# Side-chain swaps in a minibinder against a HicB family antitoxin

The target is a type II toxin-antitoxin system HicB family antitoxin from Nitrososphaerota, possibly just one domain of it.

Target sequence: MAEKRKFTIRIQKAPEGGYSGQCLELPGAISEGETIKELKKNMTEAIELVLESLEEDAKKYKKMVIEIPN

Starting minibinder: PLAEKLGLDPDDPEGWPEQIEIHMAVIEELIERYEAAAAADPDDEEAAEILRTLRVMLLVLERLQREGPDTPAQRAYLRRFKNQLARYA

The predicted pose of the binder on its target:
């Protein structure tokens, strides 16, 4: 069964107005938005961008996949 | 400081390649600094966390350099990015 991945966002009010977000699980996944709704959308795309960038970088290395049972 | 020069407008498509290149140069310099700090004090968890963050930010910029910051979310990322780098410099 595939489960959706969950990410935790620390939200702070930005000094210039609006909100800033930082993903706790993914260093470097940051964004901003004028509203919480906009921040959520922008953070979702920032997380995807970080994940895609990490996957691209990982192609440089020999890899092995290990599955850990529940 | 160099971080203040990062105020170039990422919403200007003609300017973003230079803006990204400048950001990457700043990050590479900071990575070198934090690699030295982490090597000098392996128990400095803050330096290690900053180093990991900088390395991820560099990977993202390399991707944006190839693809361009075409969406509002990608441009928001670049604007927040400037503020984050200023904190590390």
């Amino acid at each position: 069964m595939a489960e959706k991945r969950k990410f935790t966002i620390r939200i702070q009010k930005a000094p210039e107005g609006g909100y800033s977000g930082q993903c706790l699980e993914l260093p470097g996944a940051i964004s901003e938005g004028e509203t919480i709704k906009e921040l959520k959308k922008n953070m979702t795309e920032a997380i995807e961008l970080v994940l895609e960038s990490l996957e691209e970088d990982a192609k440089k290395y020999k890899k092995m996949v290990i599955e850990i049972p529940n | 400081p160099l971080a203040e020069k990062l105020g170039l407008d990422p919403d200007d498509p003609e300017g973003w390649p230079e803006q990204i290149e400048i950001h990457m140069a700043v990050i590479e310099e900071l990575i070198e600094r934090y690699e030295a700090a982490a090597a000098a004090d392996p128990d400095d968890e803050e330096a290690a966390e900053i180093l990991r963050t900088l390395r991820v930010m560099l990977l993202v910029l390399e991707r944006l350099q190839r693809e361009g910051p075409d969406t509002p979310a990608q441009r928001a990322y670049l604007r927040r990015f400037k503020n984050q780098l200023a904190r590390y410099a």

All structures and binding outcomes here are computed predictions, not measurements.

## A76V and R79L

In the starting design, our first parent, Ala76 rests against target Asn42, and Arg79 forms a salt bridge with target Glu32. The variant scores level with the parent, which stays. Val76 keeps the Asn42 contact, while Leu79 makes no lasting contact. Binder Asn83 now hydrogen-bonds to Glu32, perhaps making up for the lost bridge.

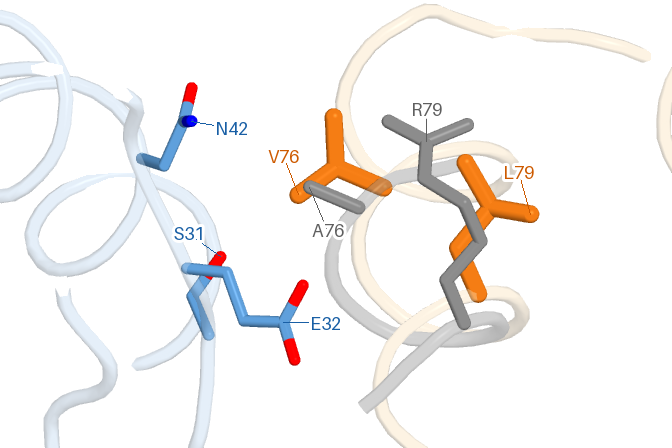
A76V and R79L beside target Ser31, Glu32 and Asn42, with old side chains in gray, new ones in orange and target residues in blue. Each close-up shows one of several predicted models, with close polar atoms joined by dashes; only those that persist from model to model count as bonds in the text.

## V56L, L64W and Q84W

Val56 sits against target Pro27, Gly28 and Val50, Leu64 against target Leu49, and Gln84 against target Ile30. Enlarging all three scores below the parent. Both tryptophans keep their partners, and Leu56 trades Val50 for target Leu26 and Leu54. However, binder Val60 leaves Leu49 and binder Arg66 loses its bridge to target Glu56, so the bulk may disturb neighboring contacts.

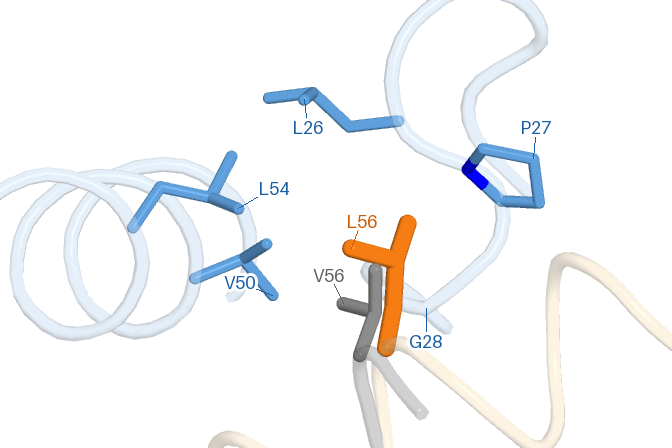
V56L with target Leu26, Pro27, Gly28, Val50 and Leu54.

## R63A, A73V and R80K

Arg63 bridges target Glu52 and Glu56, Ala73 touches target Asn42 and Glu45, and Arg80 lies across target Ser20, Ile30 and Ser31. This variant falls far below the parent, with no reliable binding position predicted. Alanine cannot pair with the glutamates, a plausible cost, though the other swaps may contribute.

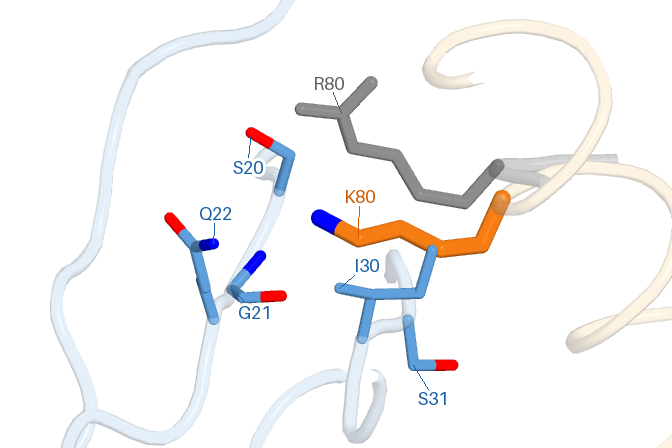
R80K overlaid on the parent's pose, near target Ser20, Ile30 and Ser31.

## A73I and Y77F

Ala73 adjoins target Asn42 and Glu45, while Tyr77 touches target Ile30 and hydrogen-bonds to the backbone of target Gly28. The pair scores below the parent. Ile73 retains only Glu45, and Phe77 lies against target Ala46 and Leu49. Phenylalanine lacks the hydroxyl for that hydrogen bond, and isoleucine may crowd a close approach between the chains.

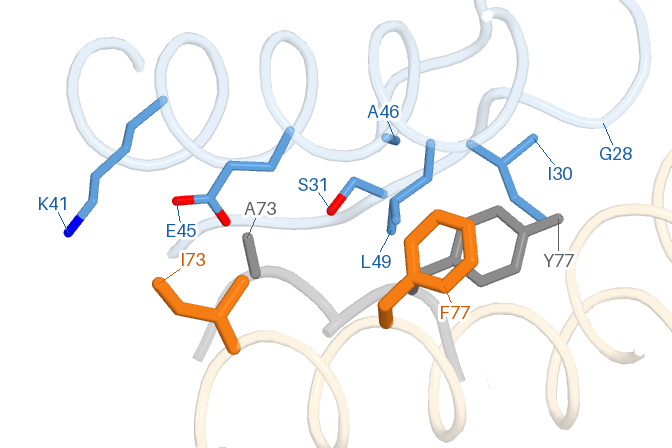
A73I and Y77F with target Gly28, Ile30, Glu45, Ala46 and Leu49.

## M57L, Y77E and R79I

Met57 grazes target Gly28, Tyr77 bonds to that residue's backbone, and Arg79 pairs with target Glu32. The score is essentially unchanged, and the parent remains. Leu57 settles against Gly28, Glu77 hydrogen-bonds to target Ser31 and touches target Ala46 and Leu49, and Ile79 loses contact. Binder Glu49 gains a bridge to target Arg10 as the bridges to target Glu56 disappear, so gains and losses may cancel.

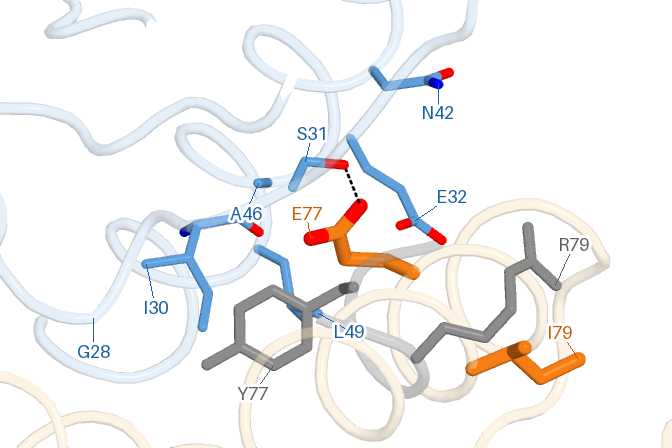
Y77E and R79I with target Gly28, Ser31, Glu32, Ala46 and Leu49.

## L59H, V60T and A76E

Leu59 leans on target Asp57, Val60 on target Leu49 and Val50, and Ala76 on target Asn42. With these swaps the score drops far below the parent's, and the binder's placement becomes uncertain. Threonine has valine's shape but brings a hydroxyl to a greasy patch, one possible penalty among three more polar side chains.

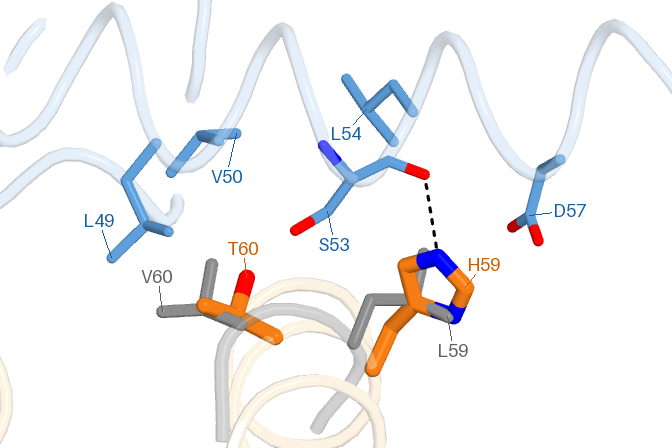
L59H and V60T with target Leu49, Val50, Ser53 and Asp57.

## L64M, A76E and Y77F

Leu64 contacts target Leu49, Ala76 meets target Asn42, and Tyr77 bonds to the backbone of target Gly28. The result scores below the parent. Met64 only brushes Leu49, Glu76 finds no stable partner, and Phe77 again lies against target Ala46 and Leu49 without a hydrogen bond. Several small losses probably add up.

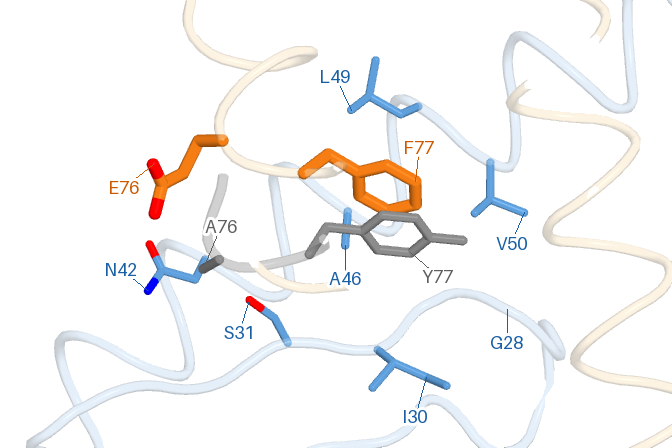
A76E and Y77F with target Gly28, Asn42, Ala46 and Leu49.

## V60P and Y77F

Val60 covers target Leu49 and Val50, and Tyr77 reaches target Gly28 and Ile30. This combination scores below the parent and yields no dependable bound structure. The other Phe77 variants keep a defined position, which casts suspicion on proline: lacking a backbone NH, it may distort the binder's third helix.

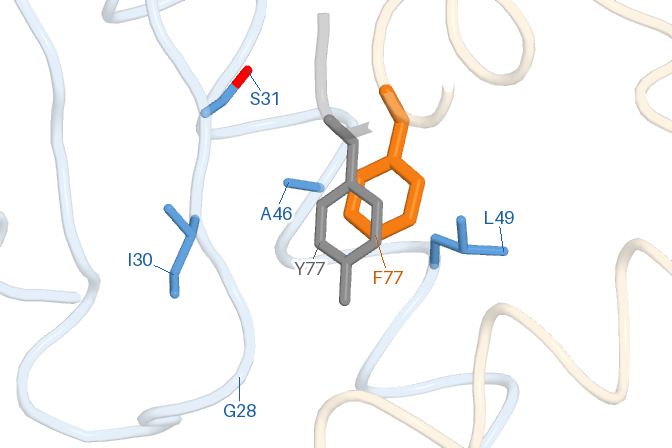
Y77F with target Gly28, Ile30, Ala46 and Leu49.

## R63T and R80W

Arg63 pairs with target Glu52 and Glu56, while Arg80 spans target Ser20, Ile30 and Ser31. Replacing both leaves the variant far below the parent, without a trustworthy placement. Two positive charges vanish from beside an acidic surface, and rigid tryptophan may fit poorly where flexible arginine lay.

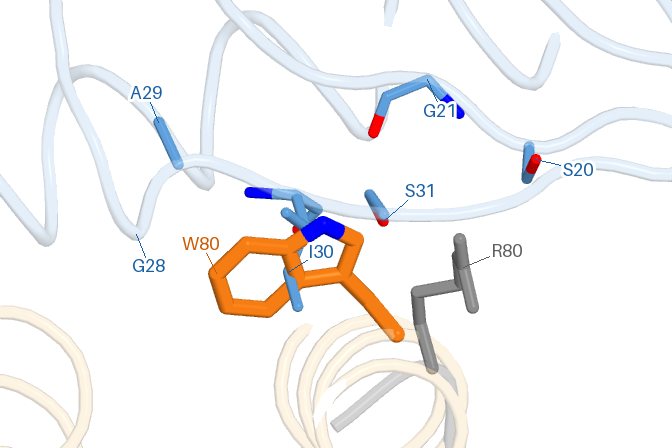
R80W overlaid on the parent's pose, near target Ser20, Ile30 and Ser31.

## V56F and R63N

Val56 nestles against target Pro27, Gly28 and Val50, and Arg63 reaches target Glu52 and Glu56. The variant scores far below the parent, and how it would sit is unresolved. Phenylalanine may overfill valine's space, while short, neutral asparagine cannot replace the salt bridges.

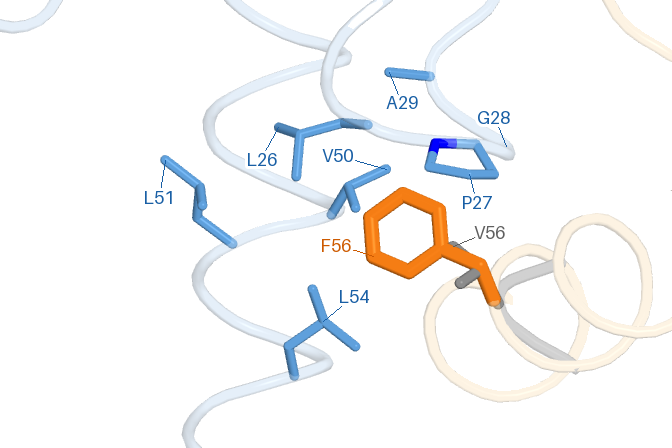
V56F overlaid on the parent's pose, near target Pro27, Gly28 and Val50.

## V60N and R79N

Val60 meets target Leu49 and Val50, and Arg79 bridges target Glu32. The two asparagines score far below the parent, with no convincing complex. Since other variants lose Arg79 without a net cost, the likelier cause is a polar amide facing Val60's hydrophobic partners.

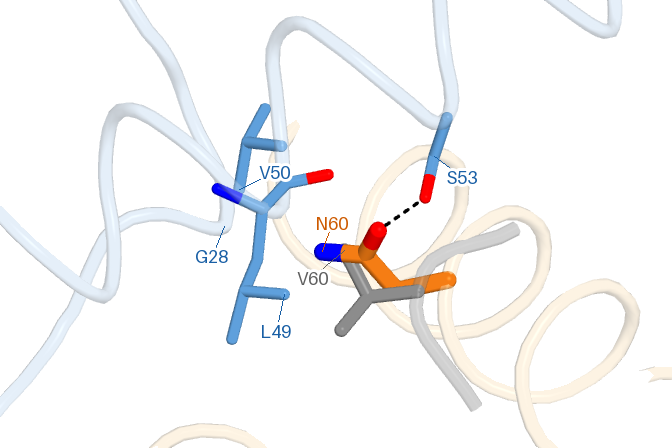
V60N with target Gly28, Leu49, Val50 and Ser53.

## V56T, L59P and R63D

These positions line the third helix: Val56 touches target Pro27, Gly28 and Val50, Leu59 target Asp57, and Arg63 target Glu52 and Glu56. Far below the parent is where this variant lands, its position undetermined. A hydroxyl at a nonpolar contact, a proline within a helix and an acid facing acids could each be responsible.

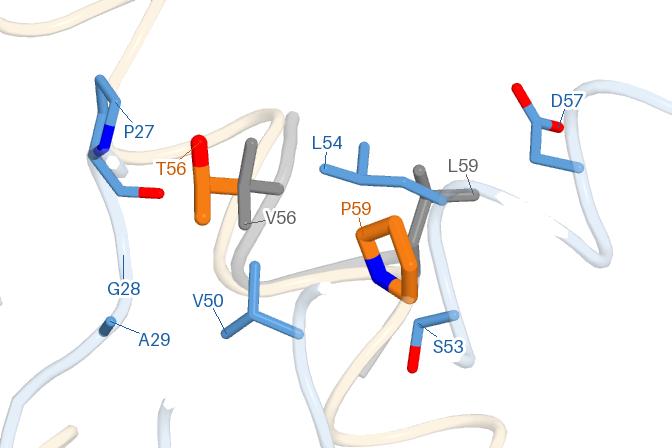
V56T and L59P overlaid on the parent's pose, near target Pro27, Gly28, Val50 and Asp57.

## M57T, V60G and A73T

Met57 skims target Gly28, Val60 covers target Leu49 and Val50, and Ala73 abuts target Asn42 and Glu45. The trio scores far below the parent, and no reliable arrangement emerges. Glycine removes Val60's hydrophobic side chain and tends to loosen helices, while branched threonine may crowd position 73.

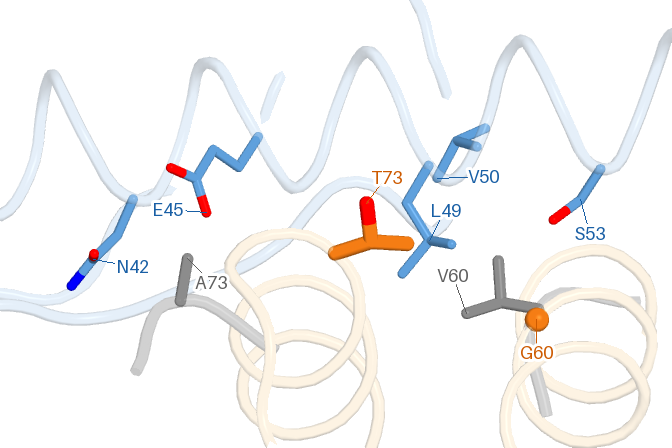
V60G and A73T with target Asn42, Glu45, Leu49 and Val50.

## L54A and A73G

Binder Leu54 has no lasting contact with the target, whereas Ala73 touches target Asn42 and Glu45. This variant scores above the parent and replaces it. Ala54 still makes no contact, and Gly73 only brushes the surface. Nearby, binder Thr71 gains a hydrogen bond to Glu45, and binder Tyr77 reaches target Ala46. Removing a methyl group may let the fourth helix settle closer, although L54A could also contribute.

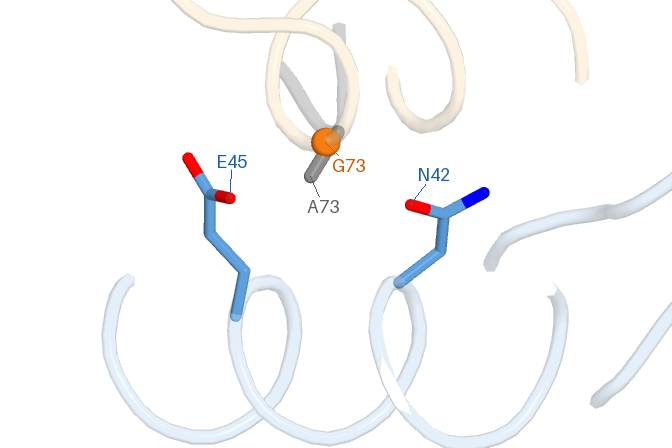
A73G with target Asn42 and Glu45.

## R80L and Q84R

In the new parent, Arg80 stretches across target Ser20, Ile30, Ser31 and Glu32, and Gln84 touches Ile30. The swaps score below this parent. Leu80 keeps all but Ser20, and Arg84 has no stable contact. Leucine's shorter reach and lack of charge near Glu32 may matter, as may the reduced coverage of Ile30.

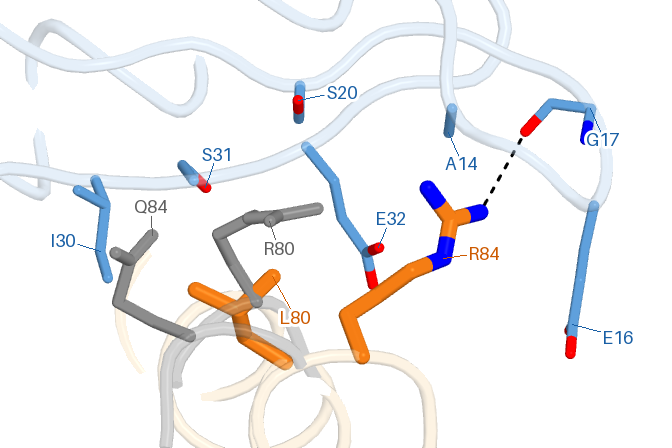
R80L and Q84R with target Ser20, Ile30, Ser31 and Glu32.

## E49F, V60A and R80H

Binder Glu49 has no consistent partner in this parent, Val60 meets target Leu49 and Val50, and Arg80 spans target Ser20 and Ile30 through Glu32. The score comes in below the parent's. Phe49 gains target Pro27, but Ala60 loses Val50 and His80 loses Ser20. The new contact apparently cannot offset shortening two interface side chains.

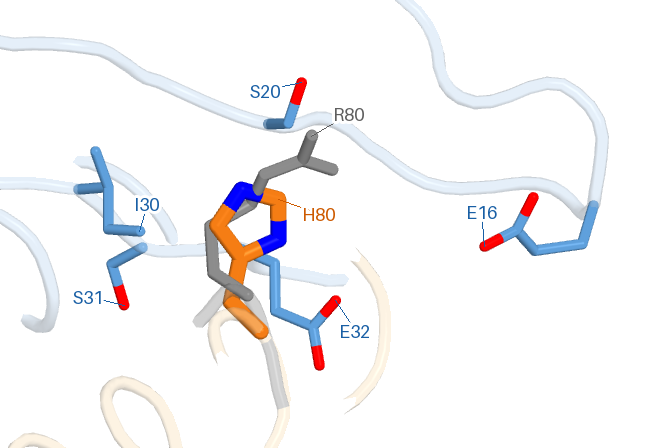
R80H with target Ser20, Ile30, Ser31 and Glu32.

## P69V and N83K

Pro69 lies in a binder loop without persistent target contact, and Asn83 hydrogen-bonds to target Glu16. Scoring above the parent, this variant is carried forward. Val69 still makes no contact, while Lys83 forms salt bridges with both Glu16 and target Glu32. A long, positive side chain between two acids is the likeliest explanation, though the loop swap is not tested separately.

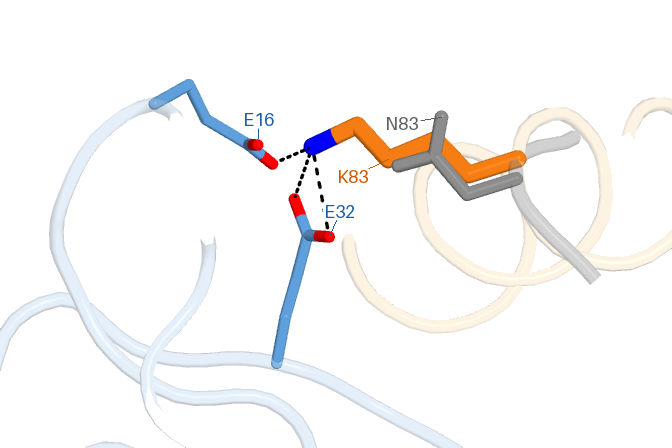
N83K with target Glu16 and Glu32.

## E14D, W16I and F81A

Binder Glu14 and Trp16 do not regularly meet the target, and Phe81 just grazes target Ile30. The variant scores above the parent and becomes the next one. Asp14 and Ile16 stay out of contact, Ala81 still grazes Ile30, and binder Lys83 now also lies against target Glu16. These contacts do little to explain the gain.

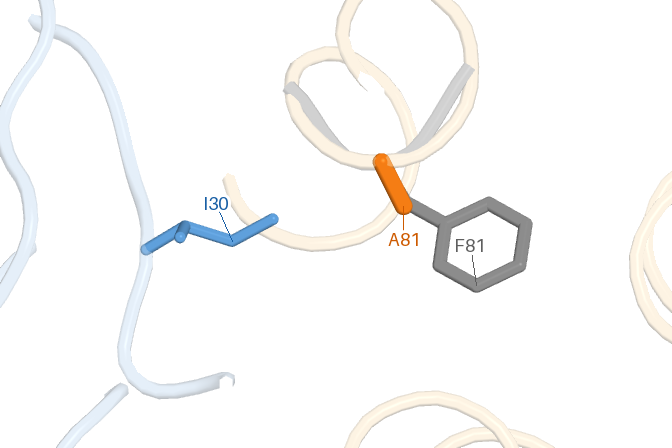
F81A with target Ile30.

## R52N, R66K and A81M

Arg52 rests on target Pro27, Arg66 bridges target Glu56, and Ala81 lightly touches target Ile30. The score hardly moves, so the parent is kept. Each new residue preserves its predecessor's contact, though binder Met57 and Gln84 lose Ile30. Lysine's positive charge seems sufficient at position 66.

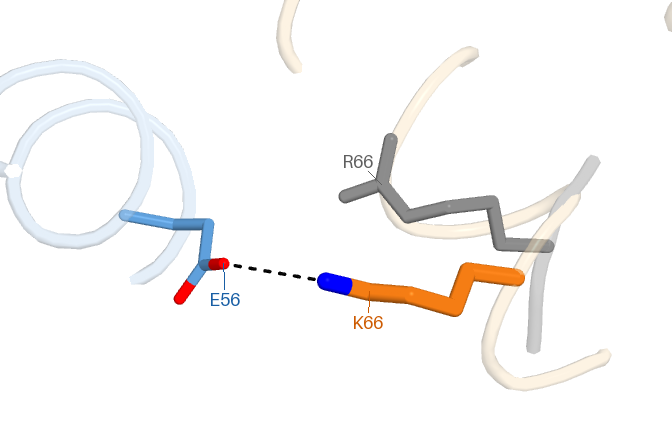
R66K with target Glu56.

## The final design

The best design is the parent formed by E14D, W16I and F81A, which also carries L54A, A73G, P69V and N83K. It scores far above the start, with a confidently predicted interface.

Final minibinder: PLAEKLGLDPDDPDGIPEQIEIHMAVIEELIERYEAAAAADPDDEEAAEILRTARVMLLVLERLQREGVDTPGQRAYLRRAKKQLARYA

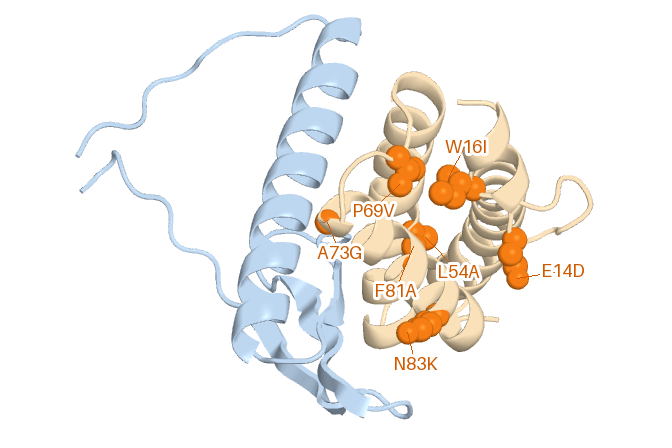
The final complex, with the target in pale blue, the binder in pale orange and side chains changed from the start as orange spheres.

## What this target wants from a binder

The binder's third and fourth helices carry the modelled interface. Every variant combines swaps, so preferences at single positions are inferences.

The predictions favor compact hydrophobic side chains against target Pro27, Gly28, Leu49 and Val50, supplied by binder Val56, Val60 and Leu64. Around them, they favor positive charges facing the target's acids: Arg63 for Glu52 and Glu56, arginine or lysine at 66 for Glu56, and Lys83 for Glu16 and Glu32. Binder Arg79 appears more dispensable.

On the fourth helix, they favor glycine at 73, whose backbone hydrogen-bonds to target Glu45 in the final model, and the long Arg80 across the strand surface around target Ile30. Position 77 seems to prefer a hydrogen-bonding side chain, since tyrosine is retained and glutamate tolerated, while every phenylalanine variant scores lower.

The predictions weigh against replacing Val60, Arg63 or Arg80, adding bulk at 56 or 73, placing glutamate at 76, and putting proline within the third helix.